# Minibinder variants against a bacterial MarR family EPS-associated transcriptional regulator

The target was a bacterial MarR family EPS-associated transcriptional regulator, or possibly one domain of it.

Target sequence: MDEHHLKLLRELTKEPGISQRELARRLGISLGKVNYLLKALINKGYVKIKRFKNSNNKLAYMYILTPRGISQKLELTYKFLKRKSEEYERLKREIEELKNDLET

Starting binder sequence: SMERAVKEIVEELFKYLNAGEADDAVEAFEKMVKFFKKKGDEYLLRLFIKLSREELKKSPASEEDKEKLRKAIEAAA

This is the structural model for those sequences.
Amino acid sequence: MDEHHLKLLRELTKEPGISQRELARRLGISLGKVNYLLKALINKGYVKIKRFKNSNNKLAYMYILTPRGISQKLELTYKFLKRKSEEYERLKREIEELKNDLET
Amino acid sequence: SMERAVKEIVEELFKYLNAGEADDAVEAFEKMVKFFKKKGDEYLLRLFIKLSREELKKSPASEEDKEKLRKAIEAAA
């Protein structure tokens, strides 16, 4: 699951009532791509739609993470951070090696 | 850091508990315990449990809702 899936789940956690257009702006992807990703997450059982009437008595929607969705978001976060930590340690080692080369 | 990520996970889980979604919070907690056990990451599992206990003490949720999550935390410990 790519970086856009994690970003989408993170935005929905912050703001369940966010519009798909605003999600597209925040993620830097097309509205159609947002729609596709949301439909995929709903189909997998990670996200559900909750309907309610807003203060103007008009129908509105919220995108709510399910328990499976919370677990998936956290799994993606864990994998991302583990990968970044390994990349950081490799870079740190490379910098020390270059510093040692310059000192000889 | 992994420790900061675990703390953020705990904070997100408690947003559900504090909003009155105790059954969802318990289910999410149990799924995360299974995840850490599957990875064999004993240190992060213990940290997750420790931080969950600490956050539970601070939670403004009802005692009924807190007891539901407390039972899940102690079963995982």

All structures and outcomes here were computed rather than measured, and real binding may differ.

## F35→W

F35→W left the modelled interface about as good as that of the starting design, which remained the running best. Tryptophan kept phenylalanine's contacts with target E75 and Y78, reached target L74 and hydrogen-bonded to E75. Binder K39 also gained a salt bridge to E75, while binder K31 lost contact with target S71. The exchange brought no net advantage.

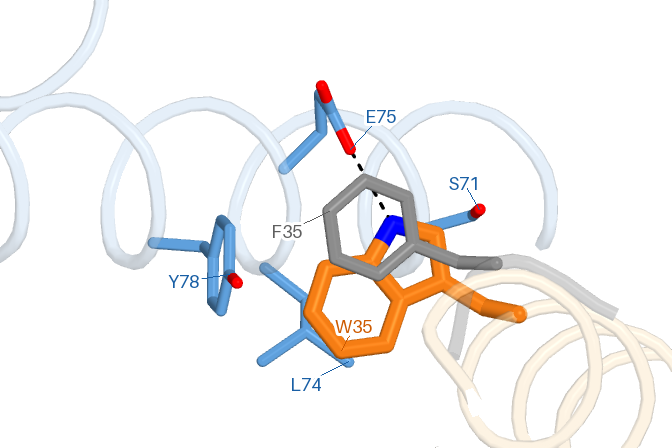
F35→W beside target S71, L74, E75 and Y78, with the old side chain gray, the new one orange and target residues blue. Here and below, any dashes link polar atoms that lie close in one sampled model; some don't hold up in repeat predictions, and the text doesn't count them.

## E12→D + E27→Y

The calculation was indifferent to E12→D + E27→Y, and neither mutation was kept. The shorter aspartate preserved the salt bridge to target K73 but no longer reached target T13. Tyrosine lay against target P67, as glutamate had, and binder K31 lost its contact with target R68.

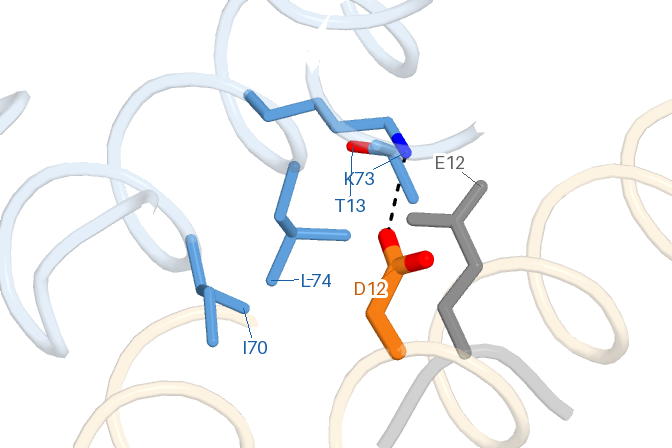
E12→D with target T13, I70, K73 and L74.

## M2→Q + K31→T

M2→Q + K31→T gave a poorer predicted binder. In the running best, binder M2 rested on target Y78 and L81, and binder K31 lay along target P67, R68 and S71. The variant could not be placed reliably on the target. Threonine may have been too short to replace lysine, but its effect was not separable from that of the glutamine.

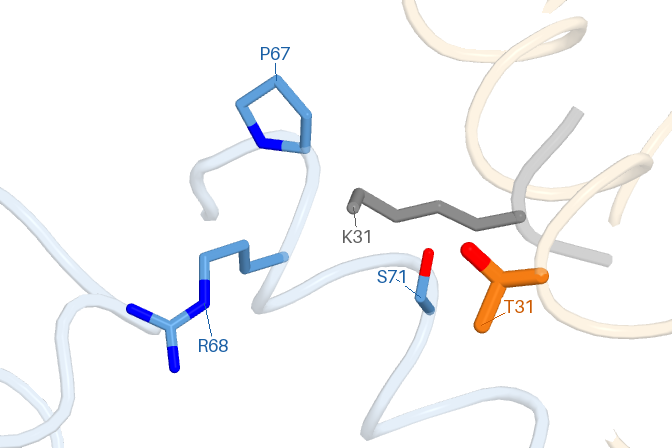
K31→T with target P67, R68 and S71.

## D24→I + M32→W

With D24→I + M32→W, the modelled interface deteriorated sharply. Binder D24 had contacted target P67, and binder M32 had met target L74, but the variant had no dependable bound arrangement. A rigid indole may not fit where flexible methionine did, although losing the aspartate could also have mattered.

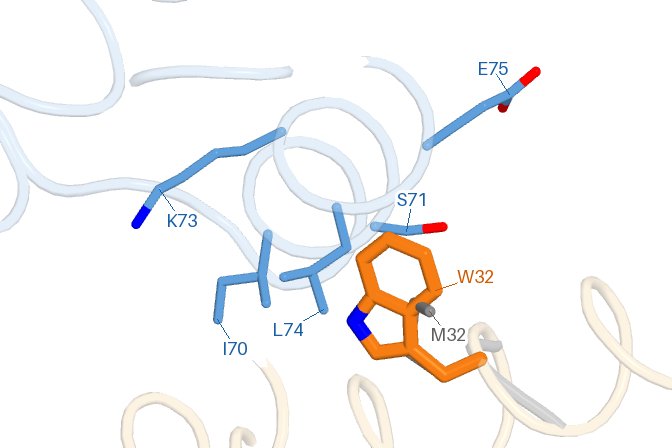
M32→W overlaid on the earlier design's binding position, near target I70, S71 and L74.

## F36→H

F36→H was disfavored by the calculation. Binder F36, on helix 2, had no consistent contact with the target, yet replacing it left the binding mode uncertain. Direct contacts did not explain this. The more polar histidine may have disturbed the hydrophobic packing that supports the helix.

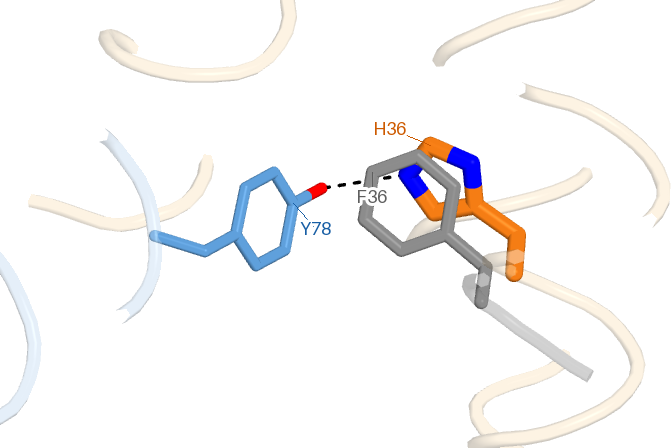
F36→H with target Y78.

## Y16→F + D24→V

The variant Y16→F + D24→V was a poorer predicted binder. Binder Y16 had leaned on target I70 and binder D24 on target P67, and the new contacts could not be assigned with confidence. Both mutations removed polar groups from this end of the interface, and either could have been responsible.

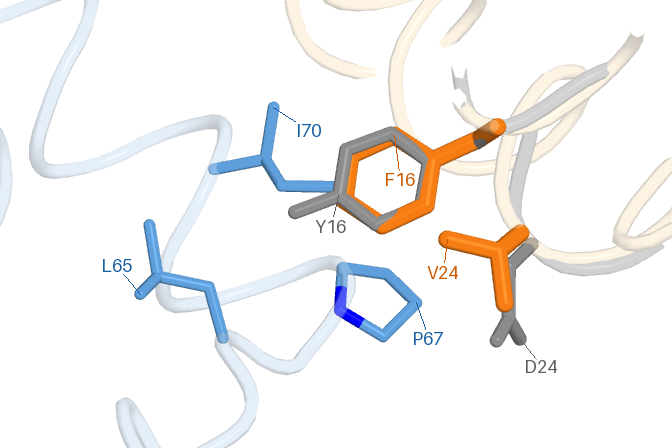
Y16→F + D24→V overlaid on the earlier design's binding position, with target L65, P67 and I70.

## K31→L

K31→L improved the modelled interface, and this variant became the running best. Leucine touched the same target residues as lysine: P67, R68 and S71. The gain therefore probably came from the character of the side chain. Leucine offers a compact nonpolar surface to the proline ring and the arginine's carbon chain, without putting a positive charge next to target R68.

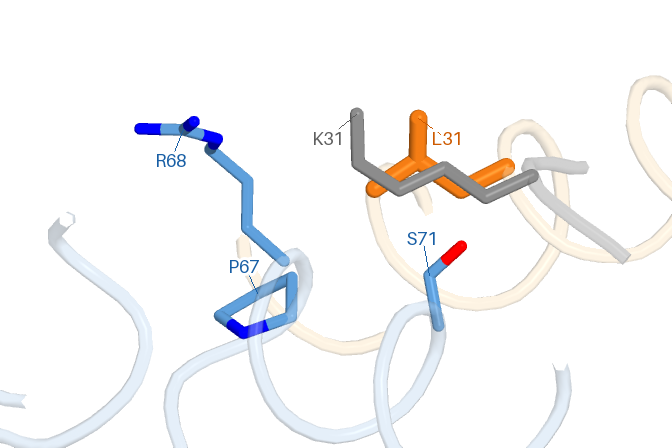
K31→L beside target P67, R68 and S71.

## E27→Y + F35→M

Added to the K31→L design, E27→Y + F35→M was disfavored by the calculation. Tyrosine maintained the contact with target P67. Methionine kept target L74 and Y78 but lost phenylalanine's contact with target E75, while binder L44 gained one with Y78. E27→Y had been tolerated in an earlier pair, which pointed toward the missing ring at binder position 35 without establishing it as the cause.

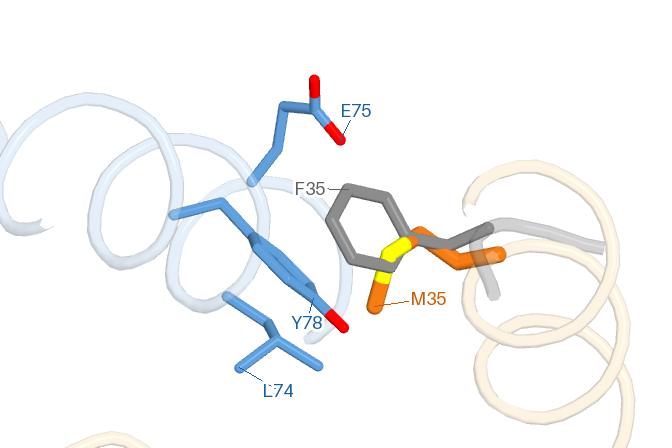
F35→M with target L74, E75 and Y78.

## M32→Y + F35→R

M32→Y + F35→R produced a far poorer predicted binder. In the running best, binder M32 sat against target I70, S71 and L74, and binder F35 covered target L74, E75 and Y78. No reliable complex emerged for the variant. A bulkier ring and a charged side chain, introduced together, probably matched this largely nonpolar helix face badly.

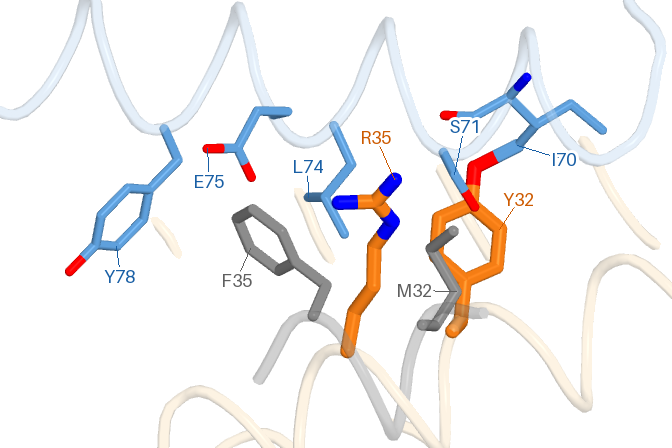
M32→Y + F35→R with target I70, S71, L74, E75 and Y78.

## E27→R

The modelled interface deteriorated with E27→R. Both side chains lay against target P67, so no lost contact accounted for the result. Charge was a plausible cause, since the mutation replaced an acid with a base in the neighborhood of positively charged target R68.

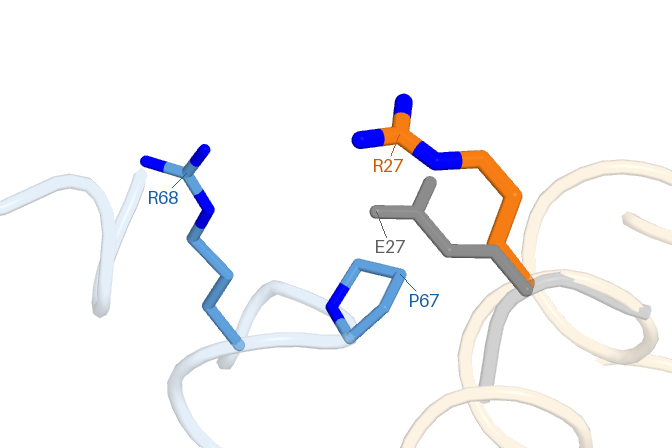
E27→R near target P67 and R68.

## F35→W + K39→H

F35→W + K39→H was neither favored nor disfavored by the calculation, so the K31→L design remained the running best. Tryptophan retained target L74, E75 and Y78 and again hydrogen-bonded to E75. Binder K39 had formed a salt bridge with target E75 and rested on Y78, whereas histidine only grazed them. That salt bridge appeared dispensable, at least with tryptophan present.

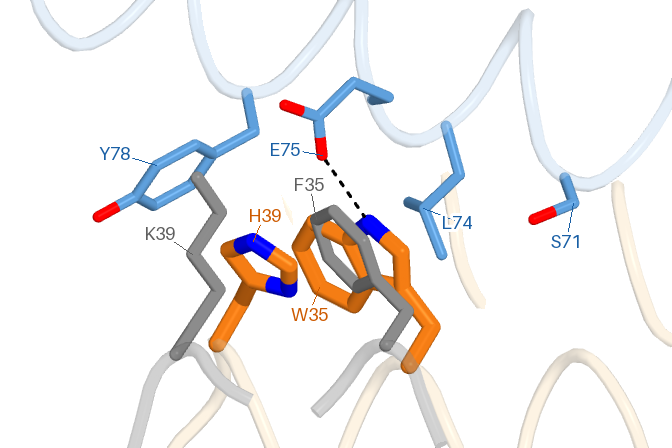
F35→W + K39→H with target S71, L74, E75 and Y78.

## E27→I + F35→Y

The calculation strongly disfavored E27→I + F35→Y. Isoleucine still met target P67, but tyrosine lost target L74 while keeping E75 and Y78. The binder shifted: its A28 gained target I70, its M2 left target L81, its I9 left I70, and its Y16 lost a hydrogen bond to the backbone of target L65. Either the added hydroxyl or the branched isoleucine could have prompted the move.

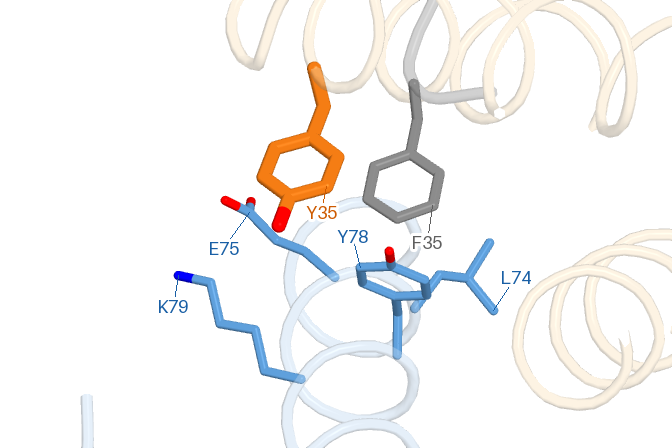
F35→Y among target L74, E75, Y78 and K79.

## E12→Y + F36→Q

E12→Y + F36→Q was a much poorer predicted binder. Tyrosine kept target T13, reached target L65 and I70, and hydrogen-bonded to the L65 backbone. It gave up the salt bridge to target K73, which binder E8 took over. Meanwhile, glutamine scarcely reached target L74, which binder F36 had contacted in the running best. Together with F36→H, this suggested a need for a hydrophobic residue at binder position 36, though the tyrosine may have contributed.

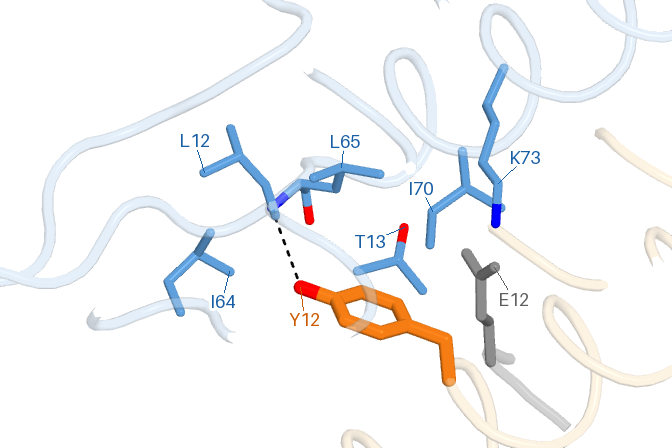
E12→Y with target T13, L65, I70 and K73.

## E12→M + D24→F

E12→M + D24→F made the modelled interface deteriorate severely, leaving the binder's placement unresolved. Methionine could not reproduce the salt bridge from binder E12 to target K73, and phenylalanine put a large ring where binder D24 had met target P67. Every hydrophobic replacement of D24 fared badly, but each came with another mutation.

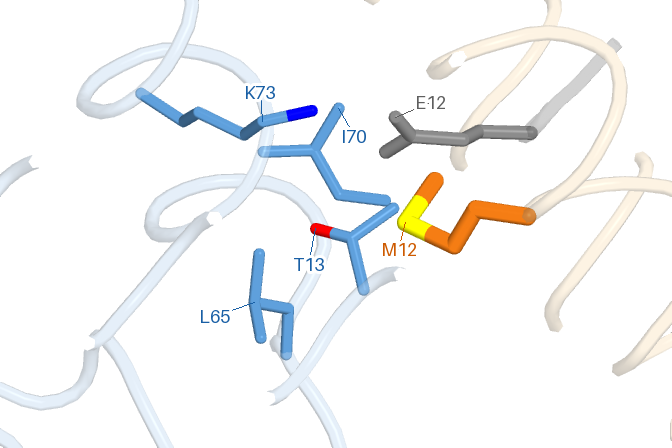
E12→M near target T13, L65, I70 and K73.

## K15→Q + L31→A

A far poorer predicted binder resulted from K15→Q + L31→A. Binder K15 had only brushed target T13, whereas binder L31 had covered target P67, R68 and S71. The variant had no trustworthy bound position. Trimming leucine to a methyl group seemed the likelier cause, although it was not tested alone.

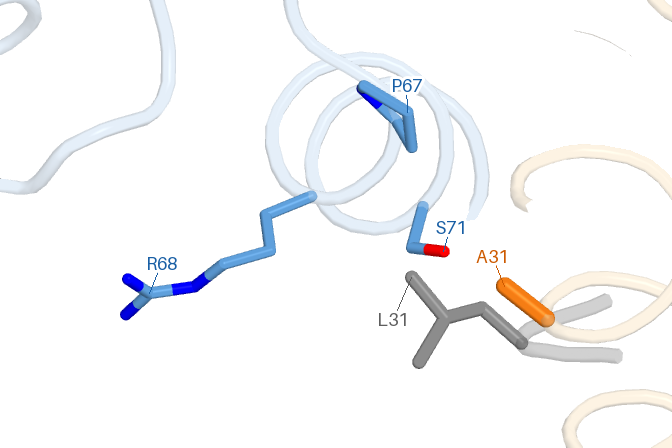
L31→A with target P67, R68 and S71.

## M2→D

M2→D was favored by the calculation and joined K31→L in the running best. Methionine had rested on target Y78 and L81, while aspartate only skimmed target Y78 and K82. The binder moved, bringing its A5 against target Y78 and L81 and its E8 against L81. In exchange, binder I9 left target I70, binder A28 left target P67, and binder Y16 lost its hydrogen bond to target L65.

The contacts alone did not explain the gain. Aspartate often stabilizes the start of a helix, and its charge may also have suited the nearby target K82.

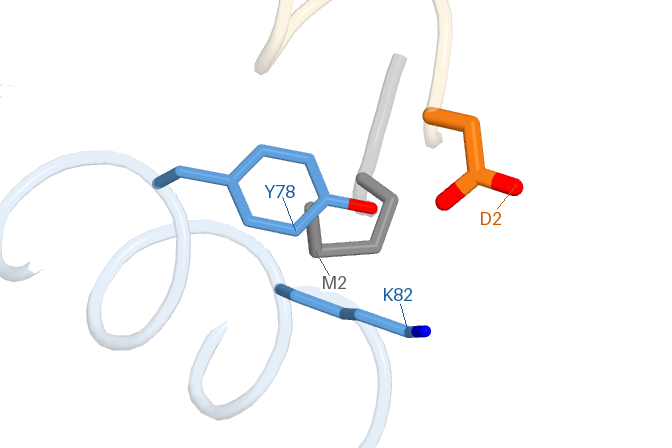
M2→D near target Y78 and K82, with the old binder overlaid on the new binding position.

## L31→F

With L31→F, the modelled interface deteriorated greatly. Leucine had contacted target R68 and S71 in the running best, and phenylalanine retained only S71. Hydrophobicity alone was evidently insufficient here, and the broad, flat ring probably fitted less well than leucine's branched tip.

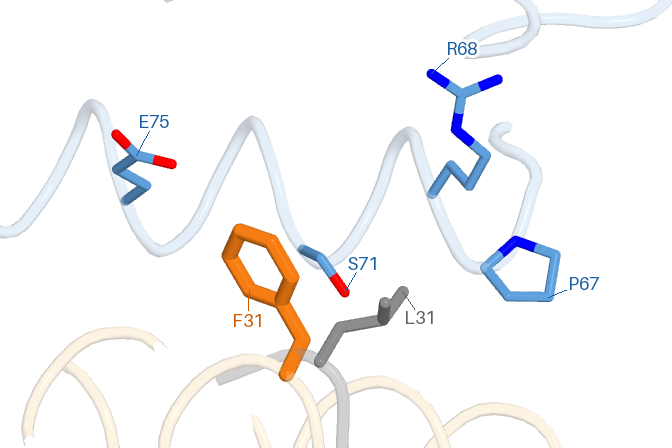
L31→F beside target P67, R68, S71 and E75.

## I9→S + F48→L

I9→S + F48→L gave a better predicted binder, and both mutations were carried forward. Binder I9 had contacted target L74, T77 and Y78, whereas serine made only glancing contact with target I70 and L74. Binder position 48, on helix 3, had no consistent target contact before or after.

The binder shifted again. Its A5 moved from target Y78 and L81 to T77, its E8 left L81, and its E12 settled against target T13 and I70. A smaller residue at position 9 may have let helix 1 reseat, or leucine may have repacked the binder's core; neither effect was isolated.

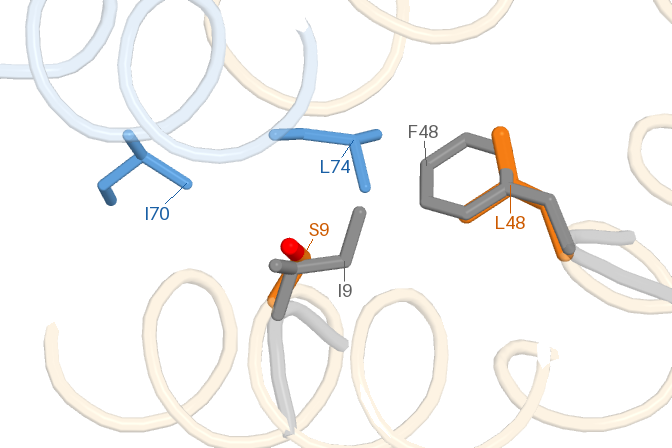
I9→S + F48→L with target I70 and L74, the old binder overlaid on the new binding position.

## F35→K

F35→K was heavily disfavored by the calculation and was not kept. Phenylalanine had lain against target E75 and Y78. Lysine formed a salt bridge with E75 and touched target S71, but lost Y78. New contacts from binder D2 to target Y78 and from binder E12 to target K73 did not compensate. Aromatic packing appeared to be worth more here than an ion pair.

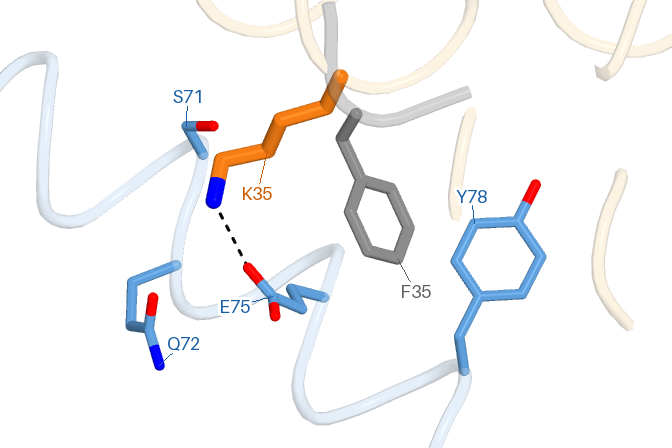
F35→K with target S71, Q72, E75 and Y78.

## M2→D + I9→S + K31→L + F48→L

The best design overall carried M2→D + I9→S + K31→L + F48→L. It was a far better predicted binder than the start, and its interface was modelled with confidence.

Final binder sequence: SDERAVKESVEELFKYLNAGEADDAVEAFELMVKFFKKKGDEYLLRLLIKLSREELKKSPASEEDKEKLRKAIEAAA

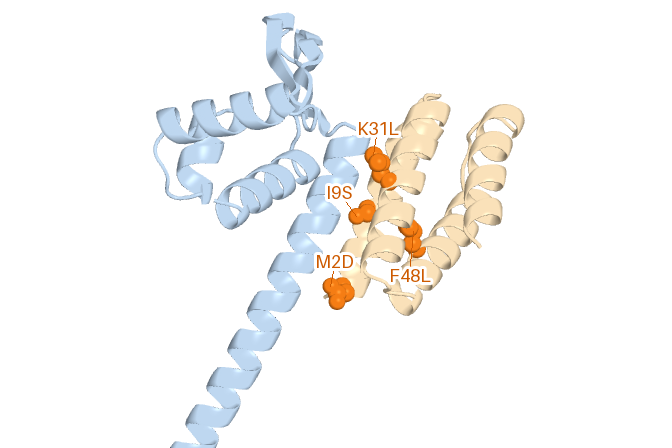
The final complex, with the target pale blue, the binder pale orange and side chains that differ from the start as orange spheres.

## What the predictions favored against this target

The predictions favored well-fitted nonpolar side chains on binder helix 2, facing the target helix from P67 to Y78. At binder position 31, against target R68 and S71, leucine did better than lysine and far better than phenylalanine. Binder position 35, over target E75 and Y78, suited phenylalanine or tryptophan. Binder M32 covered target I70, S71 and L74, and binder F36 met L74 and Y78. Binder K39 and L44 also flanked target Y78, and binder D41 hydrogen-bonded to it.

Polar contacts bordered this patch. Binder E12 formed a salt bridge with target K73 and a hydrogen bond with target T13, and only an acid was tolerated in its place among the pairs tried. Binder Y16 hydrogen-bonded to the backbone of target L65, while binder D24, E27 and A28 surrounded target P67. The calculation also preferred aspartate at binder position 2, and serine at 9 together with leucine at 48, although these made little or no direct contact.

The clearest things to avoid in the binder were positive charge at positions 27, 31 and 35, a phenyl ring at 31 and histidine at 36. Paired mutations argued less firmly against short residues at 31, aromatics at 32, hydrophobic residues at 24, and methionine or tyrosine at 35. An added hydrogen bond or salt bridge was no guarantee of better predicted binding, especially when nonpolar packing was lost with it.